Target, the LtfC/p132/Gp6 beta-sandwich domain-containing protein: MTAATYDLVIDQGSDFAIDLTITEGGTAKNLTGYSGRAQIRTTHAATSTSASFTVTIVNAANGTMKLELQAATTTALAAGRYVYDLEIHTANDATVKRLIQGSVTINQQVTR

Starting nanobody, numbered sequentially along its chain: EVQLVESGGGLVQAGGSLRLSCVASGIDIENAIMAWYRQPPGNERDWVATIAEDILLYADSVKGRFTVSRDNAKNTLYLQMNSLEPEDTATYYCWDKKYKIWGQGTLVTVSS

Computed backbone of the complex, before any changes:
Amino acid sequence: MTAATYDLVIDQGSDFAIDLTITEGGTAKNLTGYSGRAQIRTTHAATSTSASFTVTIVNAANGTMKLELQAATTTALAAGRYVYDLEIHTANDATVKRLIQGSVTINQQVTR
Amino acid sequence: EVQLVESGGGLVQAGGSLRLSCVASGIDIENAIMAWYRQPPGNERDWVATIAEDILLYADSVKGRFTVSRDNAKNTLYLQMNSLEPEDTATYYCWDKKYKIWGQGTLVTVSS
Repeated sequence: MTAATYDLVIDQGSDFAIDLTITEGGTAKNLTGYSGRAQIRTTHAATSTSASFTVTIVNAANGTMKLELQAATTTALAAGRYVYDLEIHTANDATVKRLIQGSVTINQQVTR
Repeated sequence: EVQLVESGGGLVQAGGSLRLSCVASGIDIENAIMAWYRQPPGNERDWVATIAEDILLYADSVKGRFTVSRDNAKNTLYLQMNSLEPEDTATYYCWDKKYKIWGQGTLVTVSS
């Protein structure tokens, strides 16, 4: 299973949101029974998480979900380049699928 | 040579629908990361939607109204636009991440 690669650019100090639809073979994936999680780290091997996205399943039957970071979180992240991924999983991680992975660039804010 | 050619733009009344097409040559779109952008008159080019394998990503402003898809047999990327508003008036561009190329654009005008 190979996750899609998609890089994010997030402005420090701003709210961030992105909406996703997950498909299989061109048809929306039913996400009933799944939860999402997504973490940001300085490197893939880093032992601590720099931040976690809020992951919401918006409409499970239609495969829709949302990734968010609040402004307080993006303000607290040092400017620079990070890595992230997004996984969906069932109870007790009986099934885990990584959907997206890539880089996150946090752009420095000027106005504080 | 890699080329992207958009079509399907035109004049439509608010509340109406259009489907844009982007025919790709010289690349196989099946696993490509491709996107739609739009440039409103007198403004910068804004991201609209991305398709990355089985993941569809949307800007908040078009969520629920626009759907990106592809037909691998025709090597064509689509943007279905529903519930169009005057603020959707722009030249719409297709973009490929790997080769960093743009199509020529197709103009969409939404009248009130």

All structures and binding outcomes here are computed predictions, not assay measurements.

## Step 1: Ala32 and Ile33

Binder Ile33 grazes target Thr5, while Ala32 has no stable contact. How do Ala32→Ser and Ile33→Thr affect binding?

Result: Predicted binding is greatly enhanced, and this becomes the working design. Neither new residue holds a contact. Elsewhere, binder Ile55 gains target Ala4, while binder Trp47 and Tyr58 lose contacts. These shifts do not explain the gain.

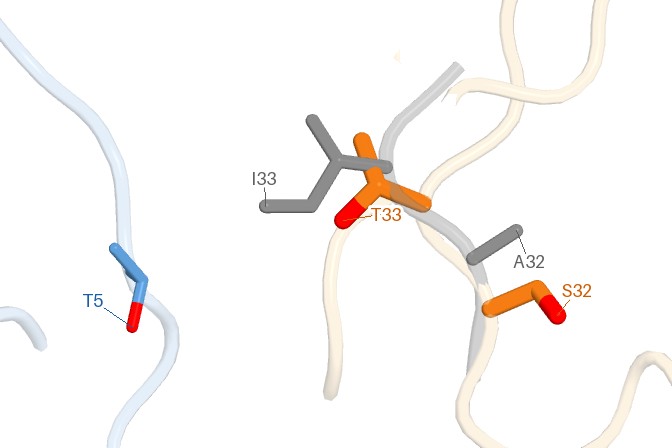
Ala32→Ser and Ile33→Thr appear with target Thr5, with old side chains gray, new ones orange and target residues blue. In every panel, a dashed line is a polar contact in that particular model; the discussion ignores those that don't recur across predictions.

## Step 2: Asp54 and Lys97

Binder Asp54 touches target Met1 and hydrogen-bonds to Thr23; binder Lys97 brushes target Thr5. What is your verdict on Asp54→Gly with Lys97→His?

Result: Very unfavourable; predicted binding drops sharply, and both changes are discarded. No reliable bound arrangement emerges. Glycine may loosen the backbone that pairs with target Thr23, but neither change is isolated.

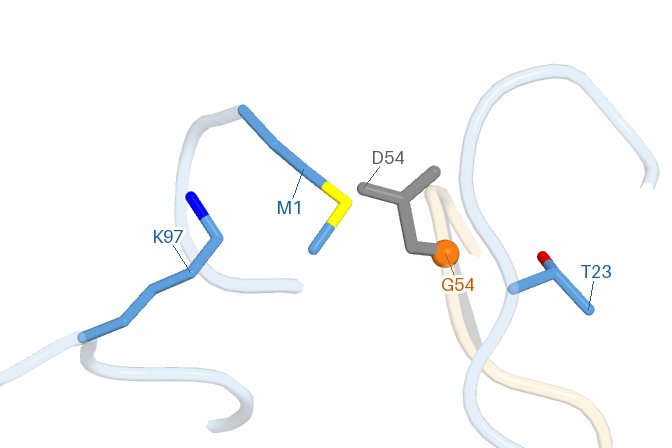
Asp54→Gly appears with target Met1, Thr23 and Lys97.

## Step 3: Ile55

Binder Ile55, in CDR2, nestles against target Ala4, Leu20, Ile22 and Ile100. What does Ile55→Ser do to affinity?

Result: It greatly lowers predicted affinity, so Ile55 stays. The binder's placement becomes uncertain. Serine is probably too small and polar for this hydrophobic patch.

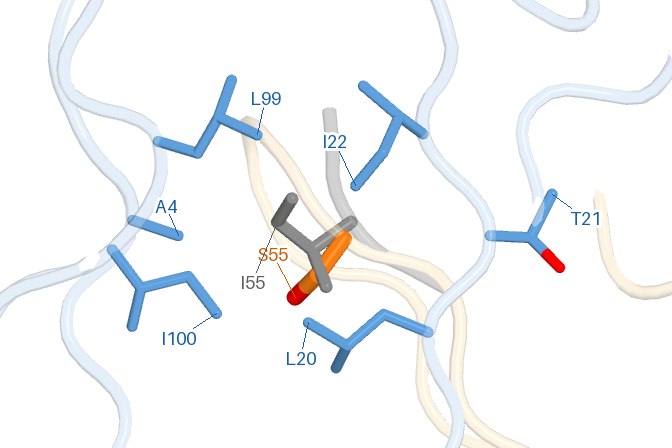
Ile55→Ser is overlaid on the earlier pose with target Ala4, Leu20, Thr21, Ile22, Leu99 and Ile100.

## Step 4: Asn31

Binder Asn31, in CDR1, has no lasting target contact. Would Asn31→Asp strengthen binding?

Result: No, predicted binding stays about the same, and Asn31 remains. Aspartate finds no partner either, which probably explains the lack of effect.

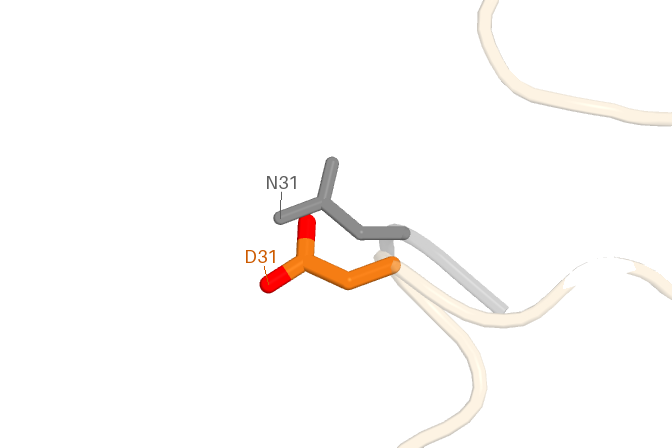
Asn31→Asp appears with no target residue close enough to draw.

## Step 5: Ile55 and Leu56

Binder Ile55 covers the hydrophobic patch. Leu56 pairs its backbone with target Thr21 and rests against Thr21 and Thr23. Does Ile55→Pro with Leu56→Gly qualify as an improvement?

Result: It doesn't; modelled binding falls steeply, and neither is kept. No dependable complex emerges. Proline and glycine both tend to disrupt strands, so backbone pairing may suffer along with packing.

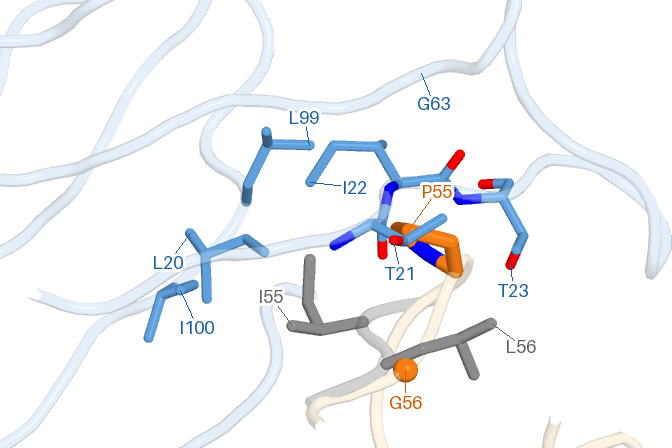
Ile55→Pro and Leu56→Gly are overlaid on the earlier pose with target residues including Leu20, Thr21, Ile22 and Thr23.

## Step 6: Glu53 and Leu57

Binder Glu53 lies against target Ala4, and binder Leu57 against target Tyr6 and Leu20. What follows from Glu53→Ser and Leu57→Ile?

Result: Predicted binding is enhanced, and both enter the working design. Both positions keep their partners, Ile57 adds target Ile18, and binder Lys97 forms a salt bridge with target Asp7. Isoleucine may fit this hydrophobic surface better, though either change could be responsible.

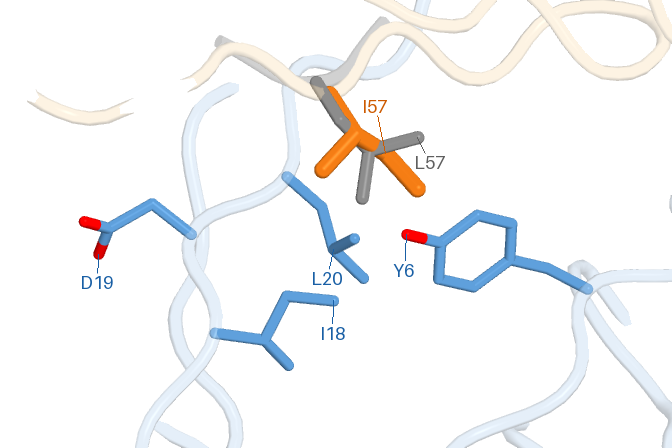
Leu57→Ile appears with target Tyr6, Ile18, Asp19 and Leu20.

## Step 7: Leu56

Binder Leu56 spans target Thr21 and Thr23. How would you judge Leu56→Tyr?

Result: Very unfavourable; computed binding goes far down, so Leu56 stays. Tyrosine keeps the backbone bond and the Thr23 contact but stops packing against Thr21, and the bridge to target Asp7 disappears. A flat ring may fit across the two threonines less well than branched leucine.

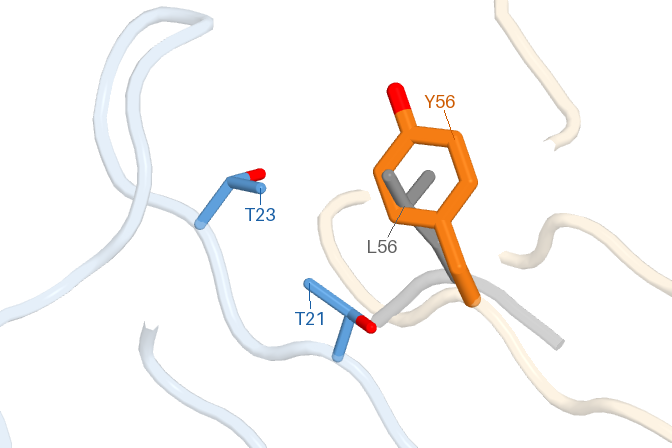
Leu56→Tyr appears with target Thr21 and Thr23.

## Step 8: Ile55 and Leu56

Binder Ile55 touches target Leu20, Ile22 and Ile100, while binder Leu56 covers the threonine pair. What do Ile55→Val and Leu56→Ser do to affinity?

Result: They lower predicted affinity sharply, and the pair is dropped. Val55 keeps those partners and adds target Ala4 and Leu99, but Ser56 retains only its backbone bond. Lost threonine packing is the likelier cause.

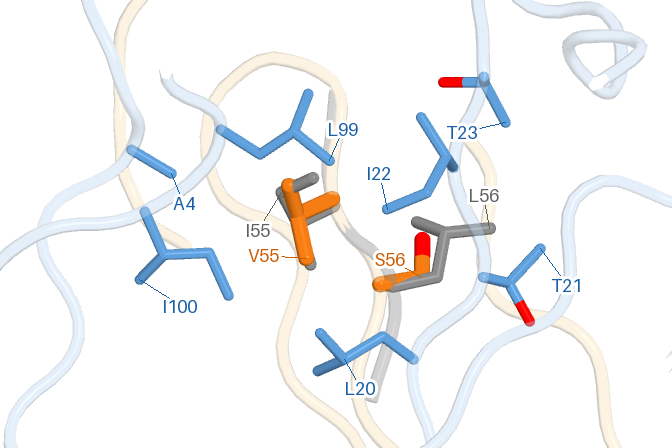
Ile55→Val and Leu56→Ser appear with target Ala4, Leu20 through Thr23, Leu99 and Ile100.

## Step 9: Ser53 and Leu56

Binder Ser53 meets target Ala4, and binder Leu56 meets both threonines. Would Ser53→Tyr with Leu56→Tyr make binding stronger?

Result: No, it is predicted to weaken greatly, and the working design stands. The binder cannot be placed reliably. Tyr56 already fares poorly alone, and a second ring may add crowding.

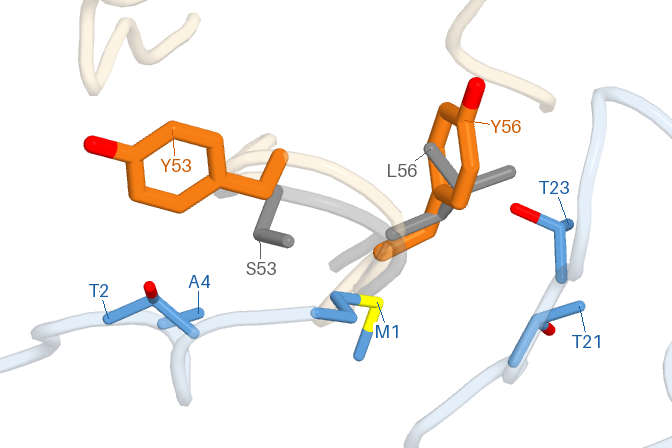
Ser53→Tyr and Leu56→Tyr appear with target Met1, Thr2, Ala4, Thr21 and Thr23.

## Step 10: Met34 and Ala52

Binder Met34 has no stable contact, and Ala52 skims target Ala4 and Thr5. If only improvements count, do Met34→Leu and Ala52→Val qualify?

Result: They don't; predicted binding is flat, and neither is kept. Leu34 finds no partner, while Val52 settles against target Ala4 and Tyr6. Added contact need not mean added benefit.

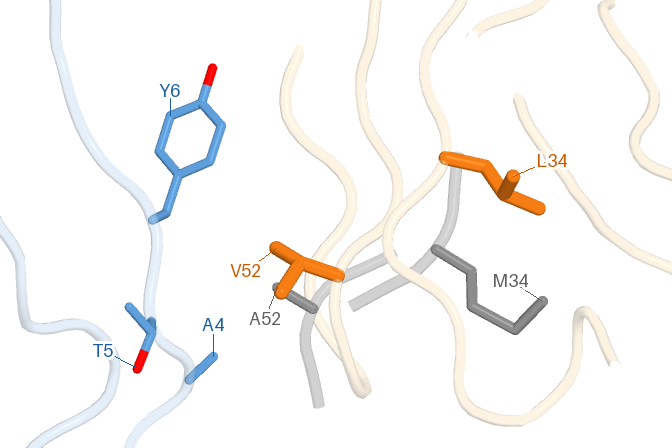
Met34→Leu and Ala52→Val appear with target Ala4, Thr5 and Tyr6.

## Step 11: Thr50 and Leu56

Binder Thr50 leans on target Tyr6, and binder Leu56 on the threonine pair. What is the consequence of Thr50→Ile with Leu56→Met?

Result: Modelled binding is much reduced, and both are discarded. Ile50 still meets Tyr6, but Met56 holds only target Thr21. Losing Thr23 may be the cause, although the changes are not separated.

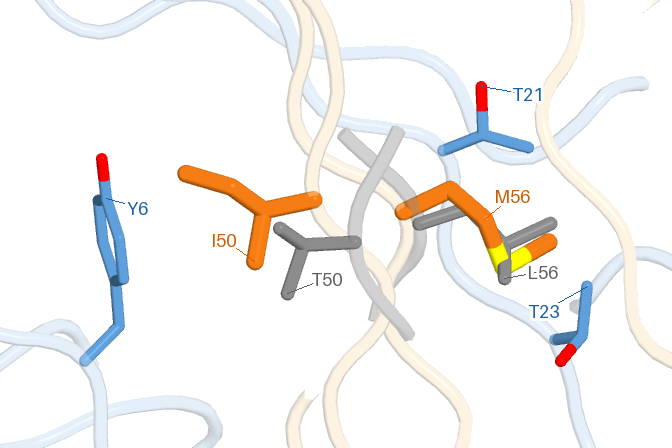
Thr50→Ile and Leu56→Met appear with target Tyr6, Thr21 and Thr23.

## Step 12: Asp54 and Leu56

Binder Asp54 and Leu56 form backbone bonds with target Thr23 and Thr21, respectively. What verdict do Asp54→Asn and Leu56→Asn earn?

Result: Very unfavourable; predicted binding plunges, and neither carries forward. The bound arrangement is uncertain, but polar asparagine plausibly cannot replace leucine's packing against the threonines.

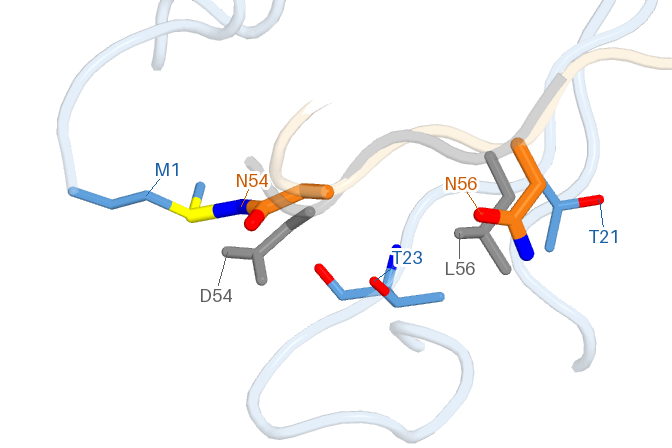
Asp54→Asn and Leu56→Asn appear with target Met1, Thr21 and Thr23.

## Step 13: Ser53 and Lys97

Binder Ser53 touches target Ala4, and binder Lys97, in CDR3, bridges to target Asp7. What do Ser53→Gly and Lys97→Asn do to affinity?

Result: They raise predicted affinity and join the working design. Gly53 and Asn97 only graze target Ala4 and Thr5, respectively, and the Asp7 bridge is lost. However, binder Asp54 gains a salt bridge with the target's own Lys97, and binder Ile55 reaches target Leu99. Glycine may let CDR2 settle better, though neither change is tested alone.

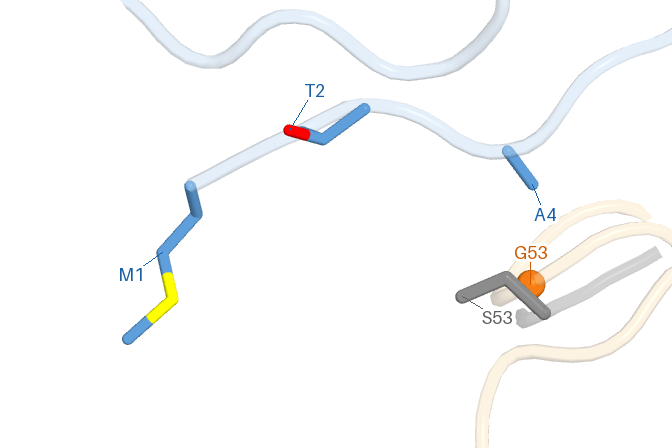
Ser53→Gly appears with target Met1, Thr2 and Ala4.

## Step 14: Ile55

Binder Ile55 now contacts target Leu20, Ile22, Leu99 and Ile100. Would Ile55→Val strengthen binding?

Result: Yes, predicted binding gets stronger, and Val55 is kept. Its partners are unchanged, so the smaller hydrophobic side chain may simply fit more comfortably. This points to Ser56 as the problem in step 8.

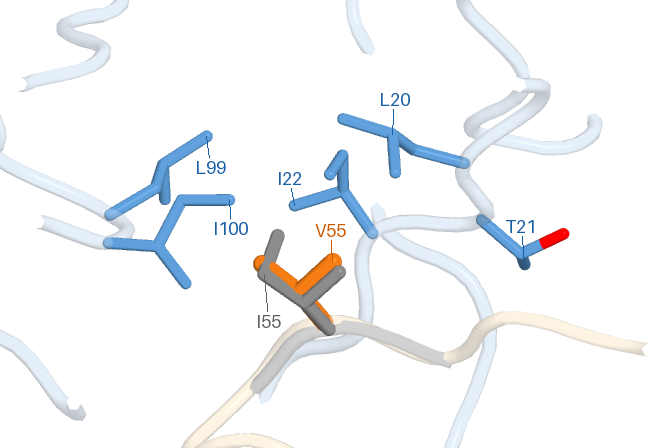
Ile55→Val appears with target Leu20, Thr21, Ile22, Leu99 and Ile100.

## Step 15: Asn31 and Ala52

Binder Asn31 now touches target Met1 and hydrogen-bonds to the Thr2 backbone. Binder Ala52 skims target Ala4, Thr5, Tyr6 and Ile100. Does Asn31→Asp with Ala52→Val earn a place?

Result: It doesn't; computed binding falls sharply. Asp31 loses both contacts, Val52 presses against target Ala4, Tyr6 and Ile100, and binder Val55 loses target Leu99. Changes tolerated earlier may hurt now that Asn31 has partners and position 52 appears more enclosed.

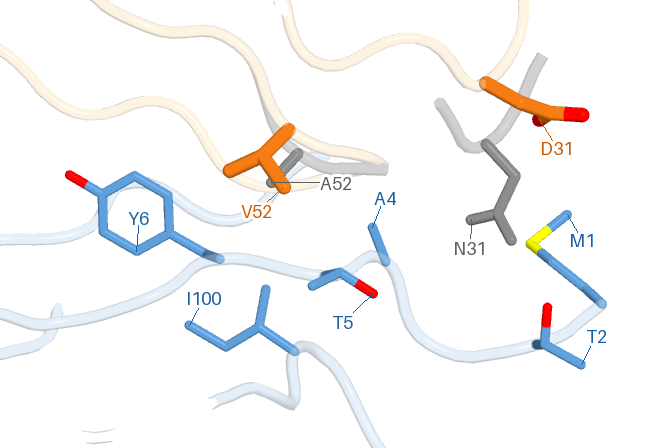
Asn31→Asp and Ala52→Val appear with target Met1, Thr2, Ala4, Thr5, Tyr6 and Ile100.

## Step 16: Asp54 and Val55

Binder Asp54 engages target Thr23 and Lys97, while binder Val55 fills the hydrophobic patch. How do Asp54→Tyr and Val55→Thr affect binding?

Result: Predicted binding is reduced, and neither is kept. Tyr54 preserves the hydrogen bonds but loses the salt bridge and Thr23 packing; Thr55 loses target Leu99. Both the missing charge and a hydroxyl in the patch may contribute.

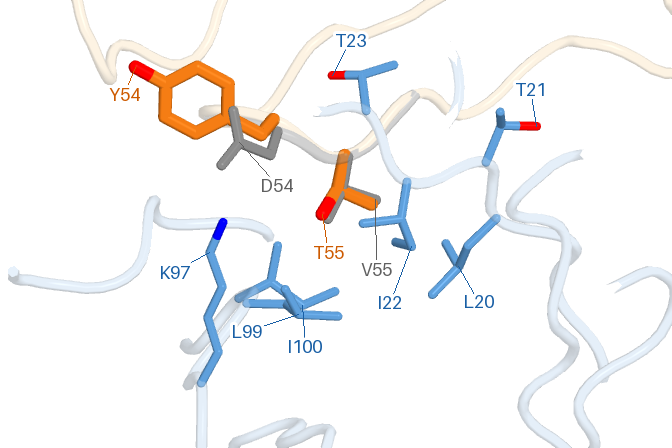
Asp54→Tyr and Val55→Thr appear with target Leu20 through Thr23, Lys97, Leu99 and Ile100.

## Step 17: Gly53 and Asp54

Binder Gly53 brushes target Ala4, and binder Asp54 holds target Thr23 and Lys97. What is your verdict on Gly53→Ser with Asp54→Asn?

Result: Unfavourable; predicted binding goes down, and the working design stands. Ser53 rests against Ala4, and Asn54 keeps the Thr23 contacts but loses the salt bridge. The charge probably matters, though losing glycine may too.

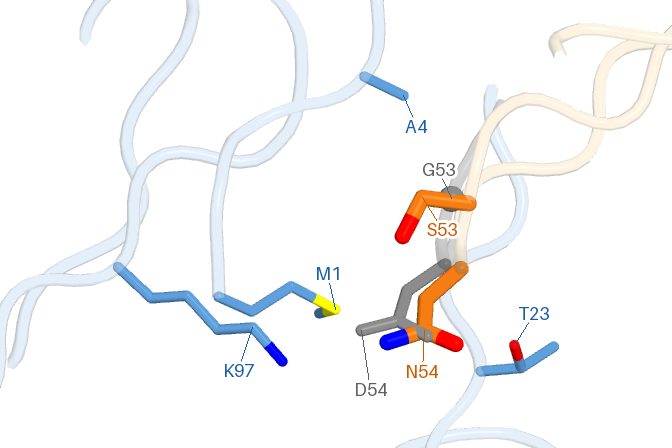
Gly53→Ser and Asp54→Asn appear with target Met1, Ala4, Thr23 and Lys97.

## What this target wants

The best design, from step 14, is: EVQLVESGGGLVQAGGSLRLSCVASGIDIENSTMAWYRQPPGNERDWVATIAGDVLIYADSVKGRFTVSRDNAKNTLYLQMNSLEPEDTATYYCWDNKYKIWGQGTLVTVSS

It carries Ala32→Ser, Ile33→Thr, Glu53→Gly, Ile55→Val, Leu57→Ile and Lys97→Asn. It is predicted to bind far better than the starting nanobody, with a confidently modelled interface.

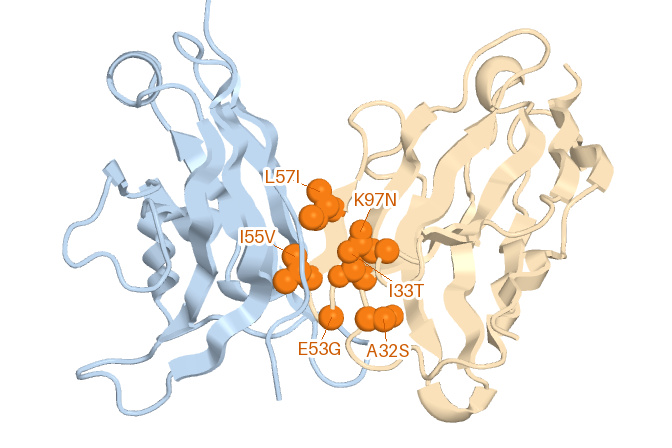
The final complex shows the target in pale blue and the binder in pale orange, with changed side chains as orange spheres.

The predictions favour a CDR2 that pairs with the target's strand, through backbone bonds from binder positions 54 and 56 to target Thr23 and Thr21. They favour valine at 55 for the hydrophobic patch of target Leu20, Ile22, Leu99 and Ile100, and leucine at 56 to span both threonines. Paired changes also suggest glycine at 53, aspartate at 54 facing target Lys97, and isoleucine at 57 against target Tyr6 and Leu20.

Around this core, polar binder Asn31 and Thr33 hydrogen-bond to the target backbone at Thr2 and Thr5. Binder Thr50 meets target Tyr6, and binder Lys63 forms a salt bridge with target Asp19.

The predictions argue against polar residues at binder position 55, losing the charge at 54, and glycine or proline within 54 to 56. Most consistently, they favour keeping Leu56: every variant that replaces it is predicted to bind far worse.